# Designing an antibody against a Flavobacterium BON domain

The target is a BON domain-containing protein from Flavobacterium sp., possibly just one domain of it. Its site combines polar and hydrophobic residues from helices, loops and a strand.

Target sequence: MEENKIVQEIIENNIDFNLNVNTVNVSVIGNNVTLKGIVYSNEEKDQIENIAWNAYGVKSVSNQLSIYNETTNKRFYNSLI

Starting antibody Fv: VH: EVQLVESGGGLVQPKGSLKLSCAASGFTFSDKIMNWVRQAPGKGLEWVARIRTKKSDYVTYYADSVKDRFTISRDDSQSMLYLQMNNLKTEDTAMYYCVRSSGKYWGQGTSVTVSS VL: DIQMTQSPASLSASVGETVTITCRASGNIRGFLAWFQQKQGKSPQLLVYNAKNLKDGVPSRFSGSGSGTQYSLKINSLQPEDFGSYYCQHTILVPLTFGGGTKLEIK

Computed backbone of the complex, before any changes:
Amino acid sequence: MEENKIVQEIIENNIDFNLNVNTVNVSVIGNNVTLKGIVYSNEEKDQIENIAWNAYGVKSVSNQLSIYNETTNKRFYNSLI
Amino acid sequence: EVQLVESGGGLVQPKGSLKLSCAASGFTFSDKIMNWVRQAPGKGLEWVARIRTKKSDYVTYYADSVKDRFTISRDDSQSMLYLQMNNLKTEDTAMYYCVRSSGKYWGQGTSVTVSS
Amino acid sequence: DIQMTQSPASLSASVGETVTITCRASGNIRGFLAWFQQKQGKSPQLLVYNAKNLKDGVPSRFSGSGSGTQYSLKINSLQPEDFGSYYCQHTILVPLTFGGGTKLEIK
């Protein structure tokens, strides 16, 4: 049984159920979860972390989610392309 | 408004095949995990199959009762969910529901009757 | 696989009464539990998710509780429109099994 994949899927399924975001990447190694990507508020960032903590067997959560800033992200993308 | 509309049900003989469809609207279909759930007449609910999103490589899961006979699939460009049902048995007789996520939204169902 | 044992299988109650329906999971589901209502001739509809959270539009007379393997749905001040069947479902791991259901009949 691949426990890391199961924990990742539990977290992803509950993000899918509770939020309308598609930019979150969940990584699980052992009992440690890393969250990366872009969300639209601190409330969403906190909600996703809580989902991760409630998953089966999780012992740590590294929340690396960034909050979308339309002005900053728009200028950043334009300057790179 | 989220809408899920199933179609393709009907009467079929044992060992026959049938393909169910679900048209989705009112949300970004490609971002959501989709399921089929069925209910035999006068009975409870049984989860049948799940398909994840493109981000998760469209991974599929099946109940043991339908494994190797049913195939769940999706067409994200048309916002369509499908269930190909092969080698049908009388115990597959049920109302089949298209379900978003783990039951957040349900369609009205499409009826499948497997009878000789 | 995690199995859900739901009780009672049927329940009769009068308008205005408070009723409680229970589900027991064969393993710890960590609050990943949903409650559904199915009125006769209709598809199921979500009432409660993550054990305790009411879906938007669900009356506050419904409440969910529980943790670990033991969960309950409570309906305060029962109304005529609450007649129907109720199902629990765990959402922690596939297969996503349902409880056997509770048929709630108004006396």

Heavy- and light-chain residues carry H: and L:, and unprefixed residues belong to the target. Numbering runs sequentially along each chain. All structures and binding effects come from scoring modelled interfaces, not from measurement.

## 1. H:R52L and L:I92F

H:Arg52 forms a salt bridge with Glu12 and hydrogen-bonds to Asn13, while L:Ile92 rests against Ile10. What happens with leucine and phenylalanine there?

Prediction: Binding weakens sharply, and no reliable pose emerges. Leucine cannot make arginine's polar contacts, though either mutation could be responsible.

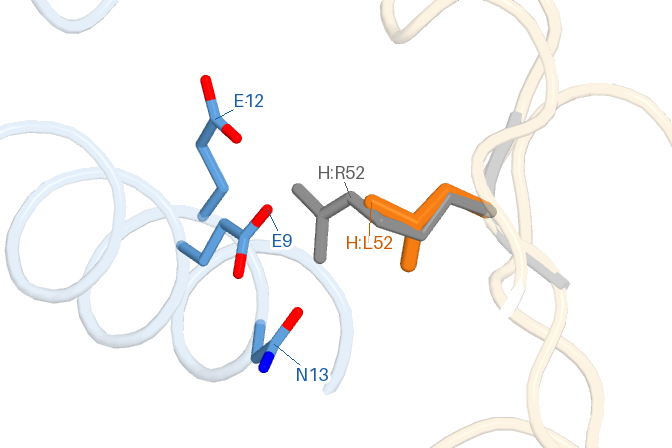
H:R52L overlaid on the earlier pose near Glu9, Glu12 and Asn13, with the old side chain gray, the new orange and target residues blue. Each close-up shows one of several predicted models, with close polar atoms joined by dashes; the text goes by what most predictions agree on, which may be fewer bonds.

## 2. H:I33F and H:S56Y

H:Ile33 lies against Asp16 and bonds to it through its backbone, while H:Ser56 only grazes Glu12. How do two aromatic rings fare?

Prediction: This variant is superior by the score and becomes the best design so far. H:Phe33 keeps both Asp16 contacts and H:Tyr56 settles against Glu12, although H:Arg52 releases Asn13. Broader packing may explain the gain.

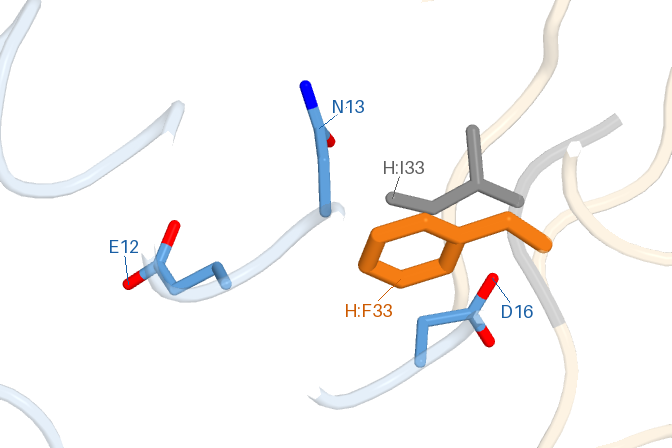
H:I33F near Glu12, Asn13 and Asp16.

## 3. H:R52K and H:S101G

H:Arg52 pairs with Glu12, and H:Ser101 hydrogen-bonds to Asp16 and contacts Phe17. Can lysine and glycine stand in?

Prediction: The pair weakens binding. H:Lys52 forms salt bridges with Glu9 and Glu12, but H:Gly101 hardly reaches the target, so the missing serine hydroxyl is a plausible cause.

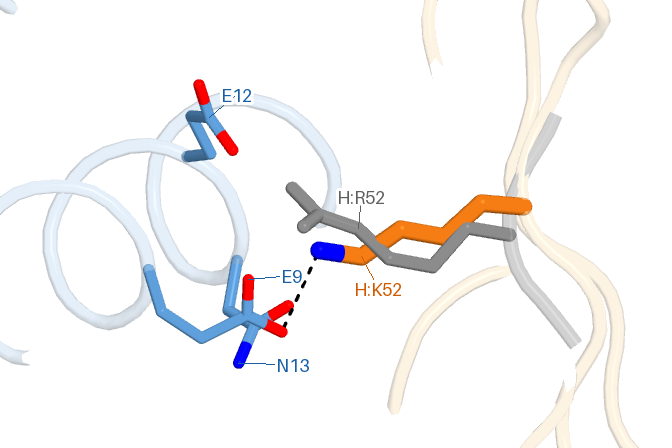
H:R52K near Glu9, Glu12 and Asn13.

## 4. H:S101D and H:K104F

H:Ser101 holds Asp16, while H:Lys104 brushes Phe17 and Asn18. What do an acid and a ring do here?

Prediction: The variant is far inferior by the score, with no dependable pose. Aspartate may repel Asp16, though its effect cannot be separated from phenylalanine's.

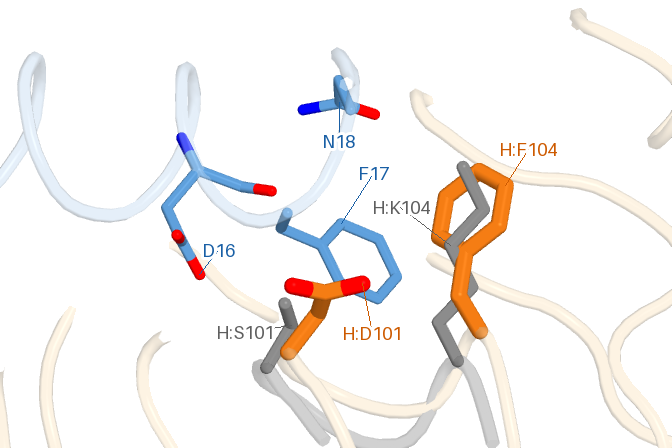
H:S101D and H:K104F near Asp16, Phe17 and Asn18.

## 5. H:R50K and L:N50K

H:Arg50 hydrogen-bonds to Asn13, and L:Asn50 to Asn18. How does lysine serve at both positions?

Prediction: Binding weakens. H:Lys50 retains its bond, but L:Lys50 only skims Asn18, Gln47 and the target's Asn50. Losing the Asn18 bond may outweigh new heavy-chain bonds elsewhere.

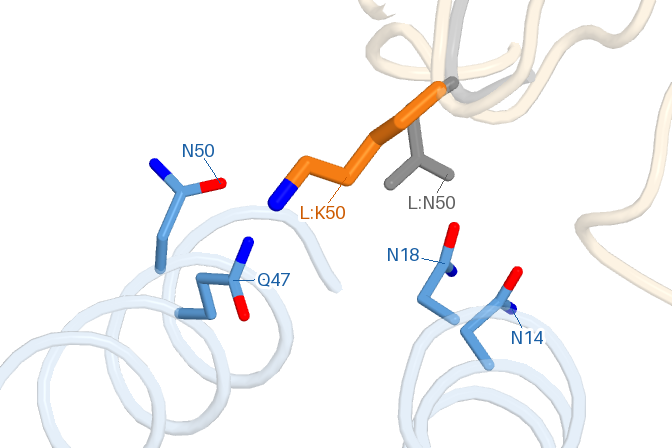
L:N50K near the target's Asn14, Asn18, Gln47 and Asn50.

## 6. L:F32P and L:L93G

L:Phe32 sits against Ile10, Asn14 and Asn54, and L:Leu93 against Ile6 and Ile10. What follows from shrinking both?

Prediction: Binding becomes much weaker, and the pose is uncertain. The mutations probably strip hydrophobic cover from Ile10 and may also reshape the loops.

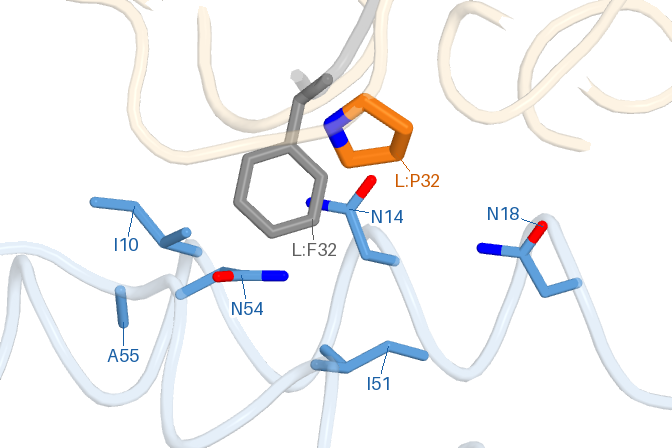
L:F32P overlaid on the earlier pose near Ile10, Asn14, Asn18, Ile51, Asn54 and Ala55.

## 7. L:F32W and L:L93W

The same two residues meet at Ile10. What if both grow into tryptophan?

Prediction: By the score, this variant is greatly inferior. L:Trp93 keeps leucine's partners, while L:Trp32 leaves Ile10, reaches Ile51 and bonds to the Asn54 backbone. H:Ser101 loses its bond to the Asp16 backbone, suggesting that the bulk disturbs the wider fit.

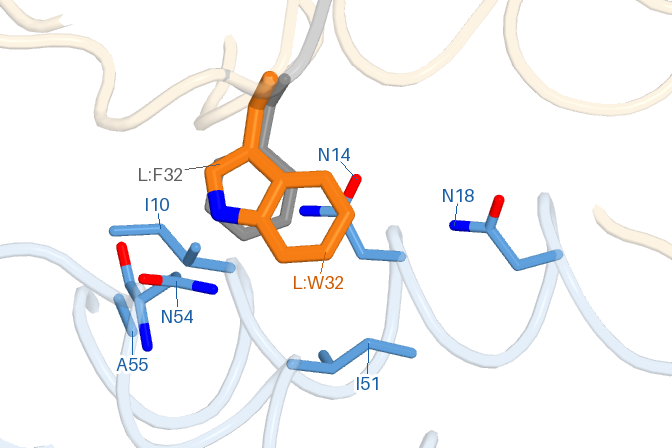
L:F32W near Ile10, Asn14, Asn18, Ile51, Asn54 and Ala55.

## 8. H:F33K and L:I92Y

H:Phe33 contacts Asp16, and L:Ile92 contacts Ile10. What do a positive charge and a tyrosine bring?

Prediction: Binding is about unchanged, and the mutations are not kept. The pose shifts, with H:Lys33 forming a salt bridge to Glu12 and L:Tyr92 still on Ile10. H:Lys32 trades its bonds to the Asp16 and Leu19 backbones for a salt bridge with Asp16, so gains and losses may cancel.

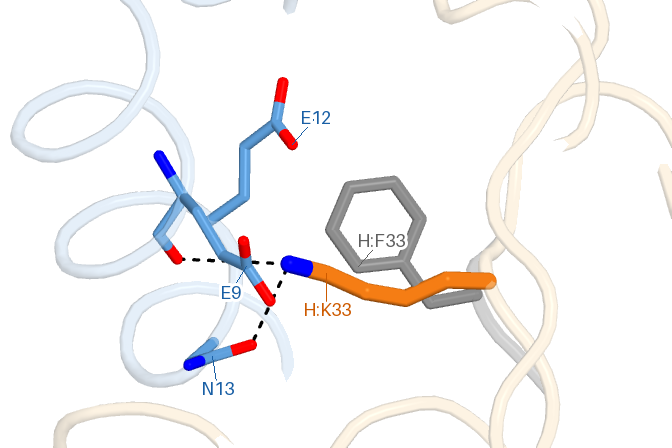
H:F33K near Glu9, Glu12 and Asn13, with the old binder overlaid on the new pose.

## 9. L:F32G and L:Y49V

L:Phe32 covers Ile10, Asn14 and Asn54, while the framework residue L:Tyr49 leans on Phe17. What happens without these rings?

Prediction: Binding weakens greatly, and no trustworthy pose is found. Glycine and valine are probably too small to supply the same packing.

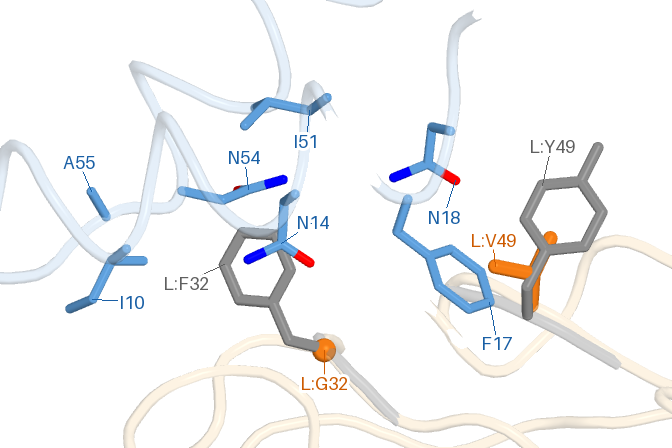
L:F32G and L:Y49V overlaid on the earlier pose near Ile10, Asn14, Phe17, Asn18, Ile51, Asn54 and Ala55.

## 10. L:N50E and L:T91M

L:Asn50 bonds to Asn18, and the L:Thr91 backbone to Asn14. How do longer side chains compare?

Prediction: The result is inferior by the score. Both bonds survive and L:Met91 adds contact with Phe17, so the contacts do not explain the decline.

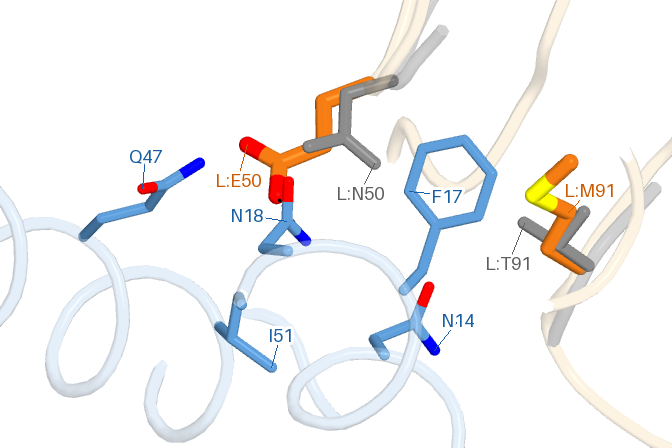
L:N50E and L:T91M near Asn14, Phe17, Asn18, Gln47 and Ile51.

## 11. H:R52H and L:Y49N

H:Arg52 pairs with Glu12, and L:Tyr49 rests on Phe17. Can shorter polar residues do their jobs?

Prediction: This pair weakens binding substantially. In a shifted pose, H:His52 bonds to Glu9 and L:Asn49 contacts Phe17 and Asn18. The missing salt bridge and ring probably contribute, as may H:Lys32 releasing the target's backbone.

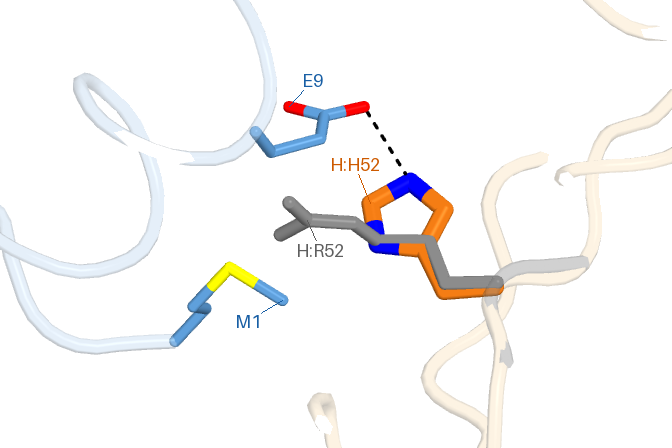
H:R52H near Met1 and Glu9, with the old binder overlaid on the new pose.

## 12. H:Y56F and L:Y49W

H:Tyr56 lies against Glu12, and L:Tyr49 against Phe17. Are other aromatics interchangeable with them?

Prediction: The score ranks this variant as inferior. Both contacts persist, but L:Trp49 also presses on Asn18, perhaps explaining why L:Asn50 loses its bond there.

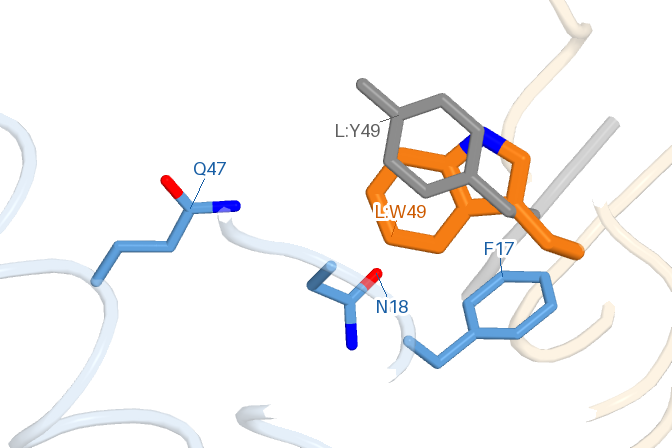
L:Y49W near Phe17, Asn18 and Gln47.

## 13. L:N53T and L:T91N

L:Asn53 has no consistent target contact, and L:Thr91 bonds to Asn14 through its backbone. What does exchanging their residue types do?

Prediction: The pair strengthens binding and becomes the best design so far. L:Thr53 still makes no lasting contact, while the backbones of L:Asn91 and L:Ile92 now bond to Asn13. The loop may sit better, though neither mutation is tested alone.

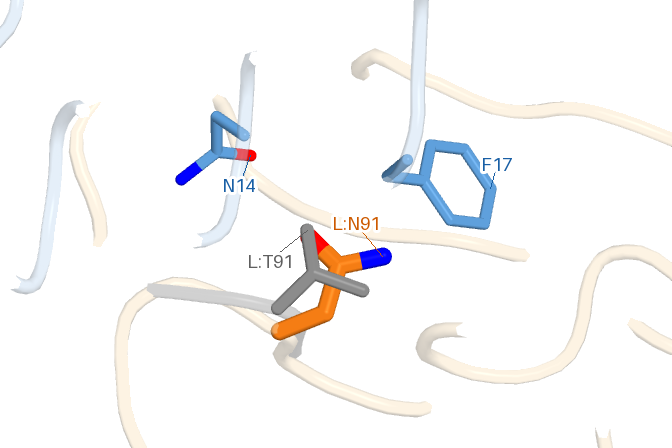
L:T91N near Asn14 and Phe17.

## 14. H:S101G and L:I29V

H:Ser101 engages Asp16 and Phe17, whereas L:Ile29 has no regular target partner. What does trimming both do?

Prediction: Binding is weaker. H:Gly101 merely grazes Asp16, again pointing to the serine's value. L:Val29 stays out of contact, but neighboring L:Arg30 loses its bond to the Asn54 backbone, which may also matter.

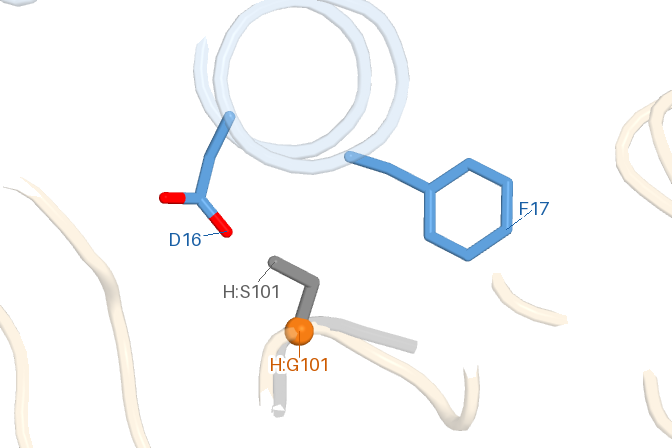
H:S101G near Asp16 and Phe17.

## 15. L:I92Y and L:L96F

L:Ile92 touches Ile10 and bonds to Asn13 through its backbone, while L:Leu96 makes no stable contact. How do rings fare in this loop?

Prediction: The variant proves inferior by the score. L:Tyr92 keeps Ile10 but exchanges Asn13 for a bond to the target's Tyr56 backbone, and L:Phe96 scarcely reaches Asn13. Lost bonds to Asn20 and Asn54 may add to the cost.

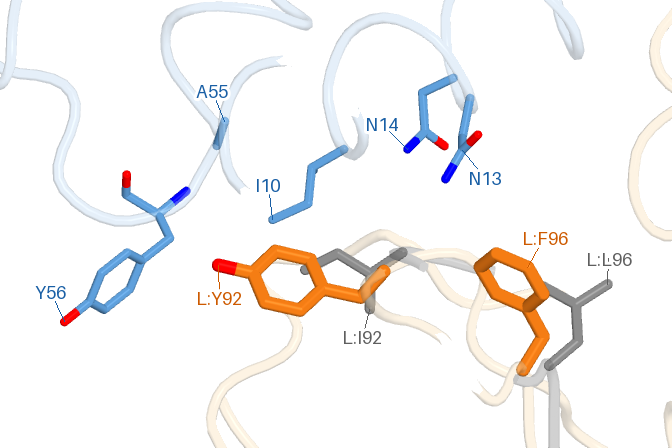
L:I92Y and L:L96F near the target's Ile10, Asn13, Asn14, Ala55 and Tyr56.

## 16. H:S101G and L:I92Y

H:Ser101 bonds to Asp16, and the L:Ile92 backbone to Asn13. How do these two mutations behave together?

Prediction: Together they weaken binding. Both residues lose those bonds, and the shifted pose breaks heavy-chain bonds to Asn20 and Asn22. This thinner polar network is a likely cause.

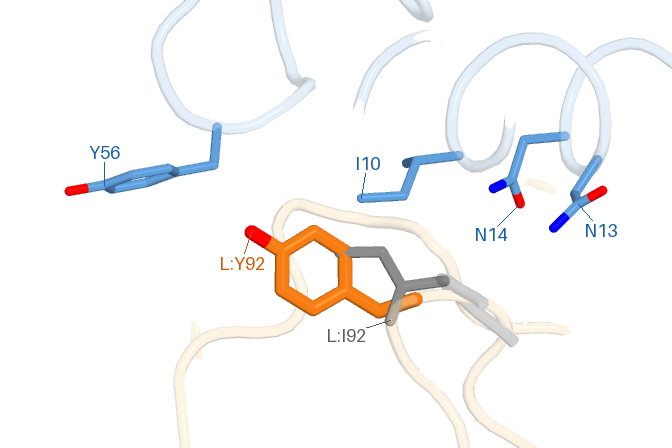
L:I92Y near the target's Ile10, Asn13, Asn14 and Tyr56.

## 17. H:F33L and L:N91T

H:Phe33 contacts Asp16, and the L:Asn91 backbone bonds to Asn13. What happens with leucine and a return to threonine?

Prediction: Binding weakens by a wide margin. H:Leu33 keeps Asp16, but L:Thr91, L:Ile92 and H:Arg50 make no bonds to Asn13. This suggests that asparagine supports the network, although leucine may share the blame.

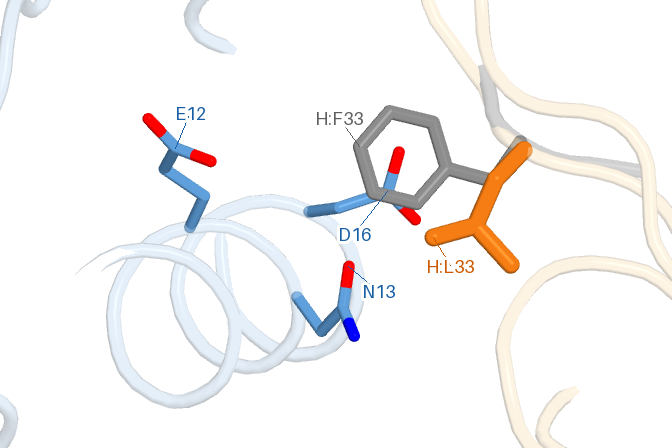
H:F33L near Glu12, Asn13 and Asp16.

## What the predictions favor

The best design overall is variant 13, carrying H:I33F, H:S56Y, L:N53T and L:T91N. It has a confidently modelled interface and is predicted to bind much more strongly than the start.

Final sequence: VH: EVQLVESGGGLVQPKGSLKLSCAASGFTFSDKFMNWVRQAPGKGLEWVARIRTKKYDYVTYYADSVKDRFTISRDDSQSMLYLQMNNLKTEDTAMYYCVRSSGKYWGQGTSVTVSS VL: DIQMTQSPASLSASVGETVTITCRASGNIRGFLAWFQQKQGKSPQLLVYNAKTLKDGVPSRFSGSGSGTQYSLKINSLQPEDFGSYYCQHNILVPLTFGGGTKLEIK

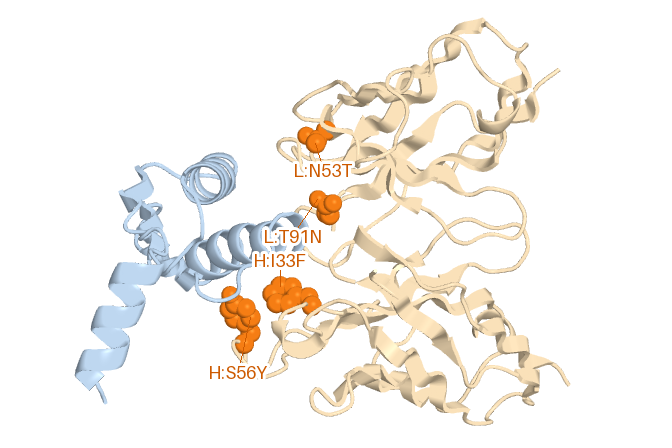
The final complex, with the target pale blue, the binder pale orange and side chains that differ from the start as orange spheres.

Because mutations come in pairs, individual preferences remain inferences. On the acidic side, the predictions favor a long, positive H:Arg52 and an aromatic H:Tyr56 at Glu12, with H:Phe33 and the small hydroxyl of H:Ser101 at Asp16. Polar partners complete the network: H:Arg50 and the backbones of L:Asn91 and L:Ile92 for Asn13, L:Asn50 for Asn18, and H:Asp31 and H:Lys32 for the loop around Asn20 and Asn22.

The hydrophobic patches appear to need closely sized partners: L:Phe32, L:Ile92 and L:Leu93 around Ile10, and L:Tyr49 against Phe17. The predictions disfavor shrinking L:Phe32, L:Leu93 or L:Tyr49, enlarging them to tryptophan, replacing H:Ser101 with glycine or aspartate, and adding contacts at the expense of the existing hydrogen bonds.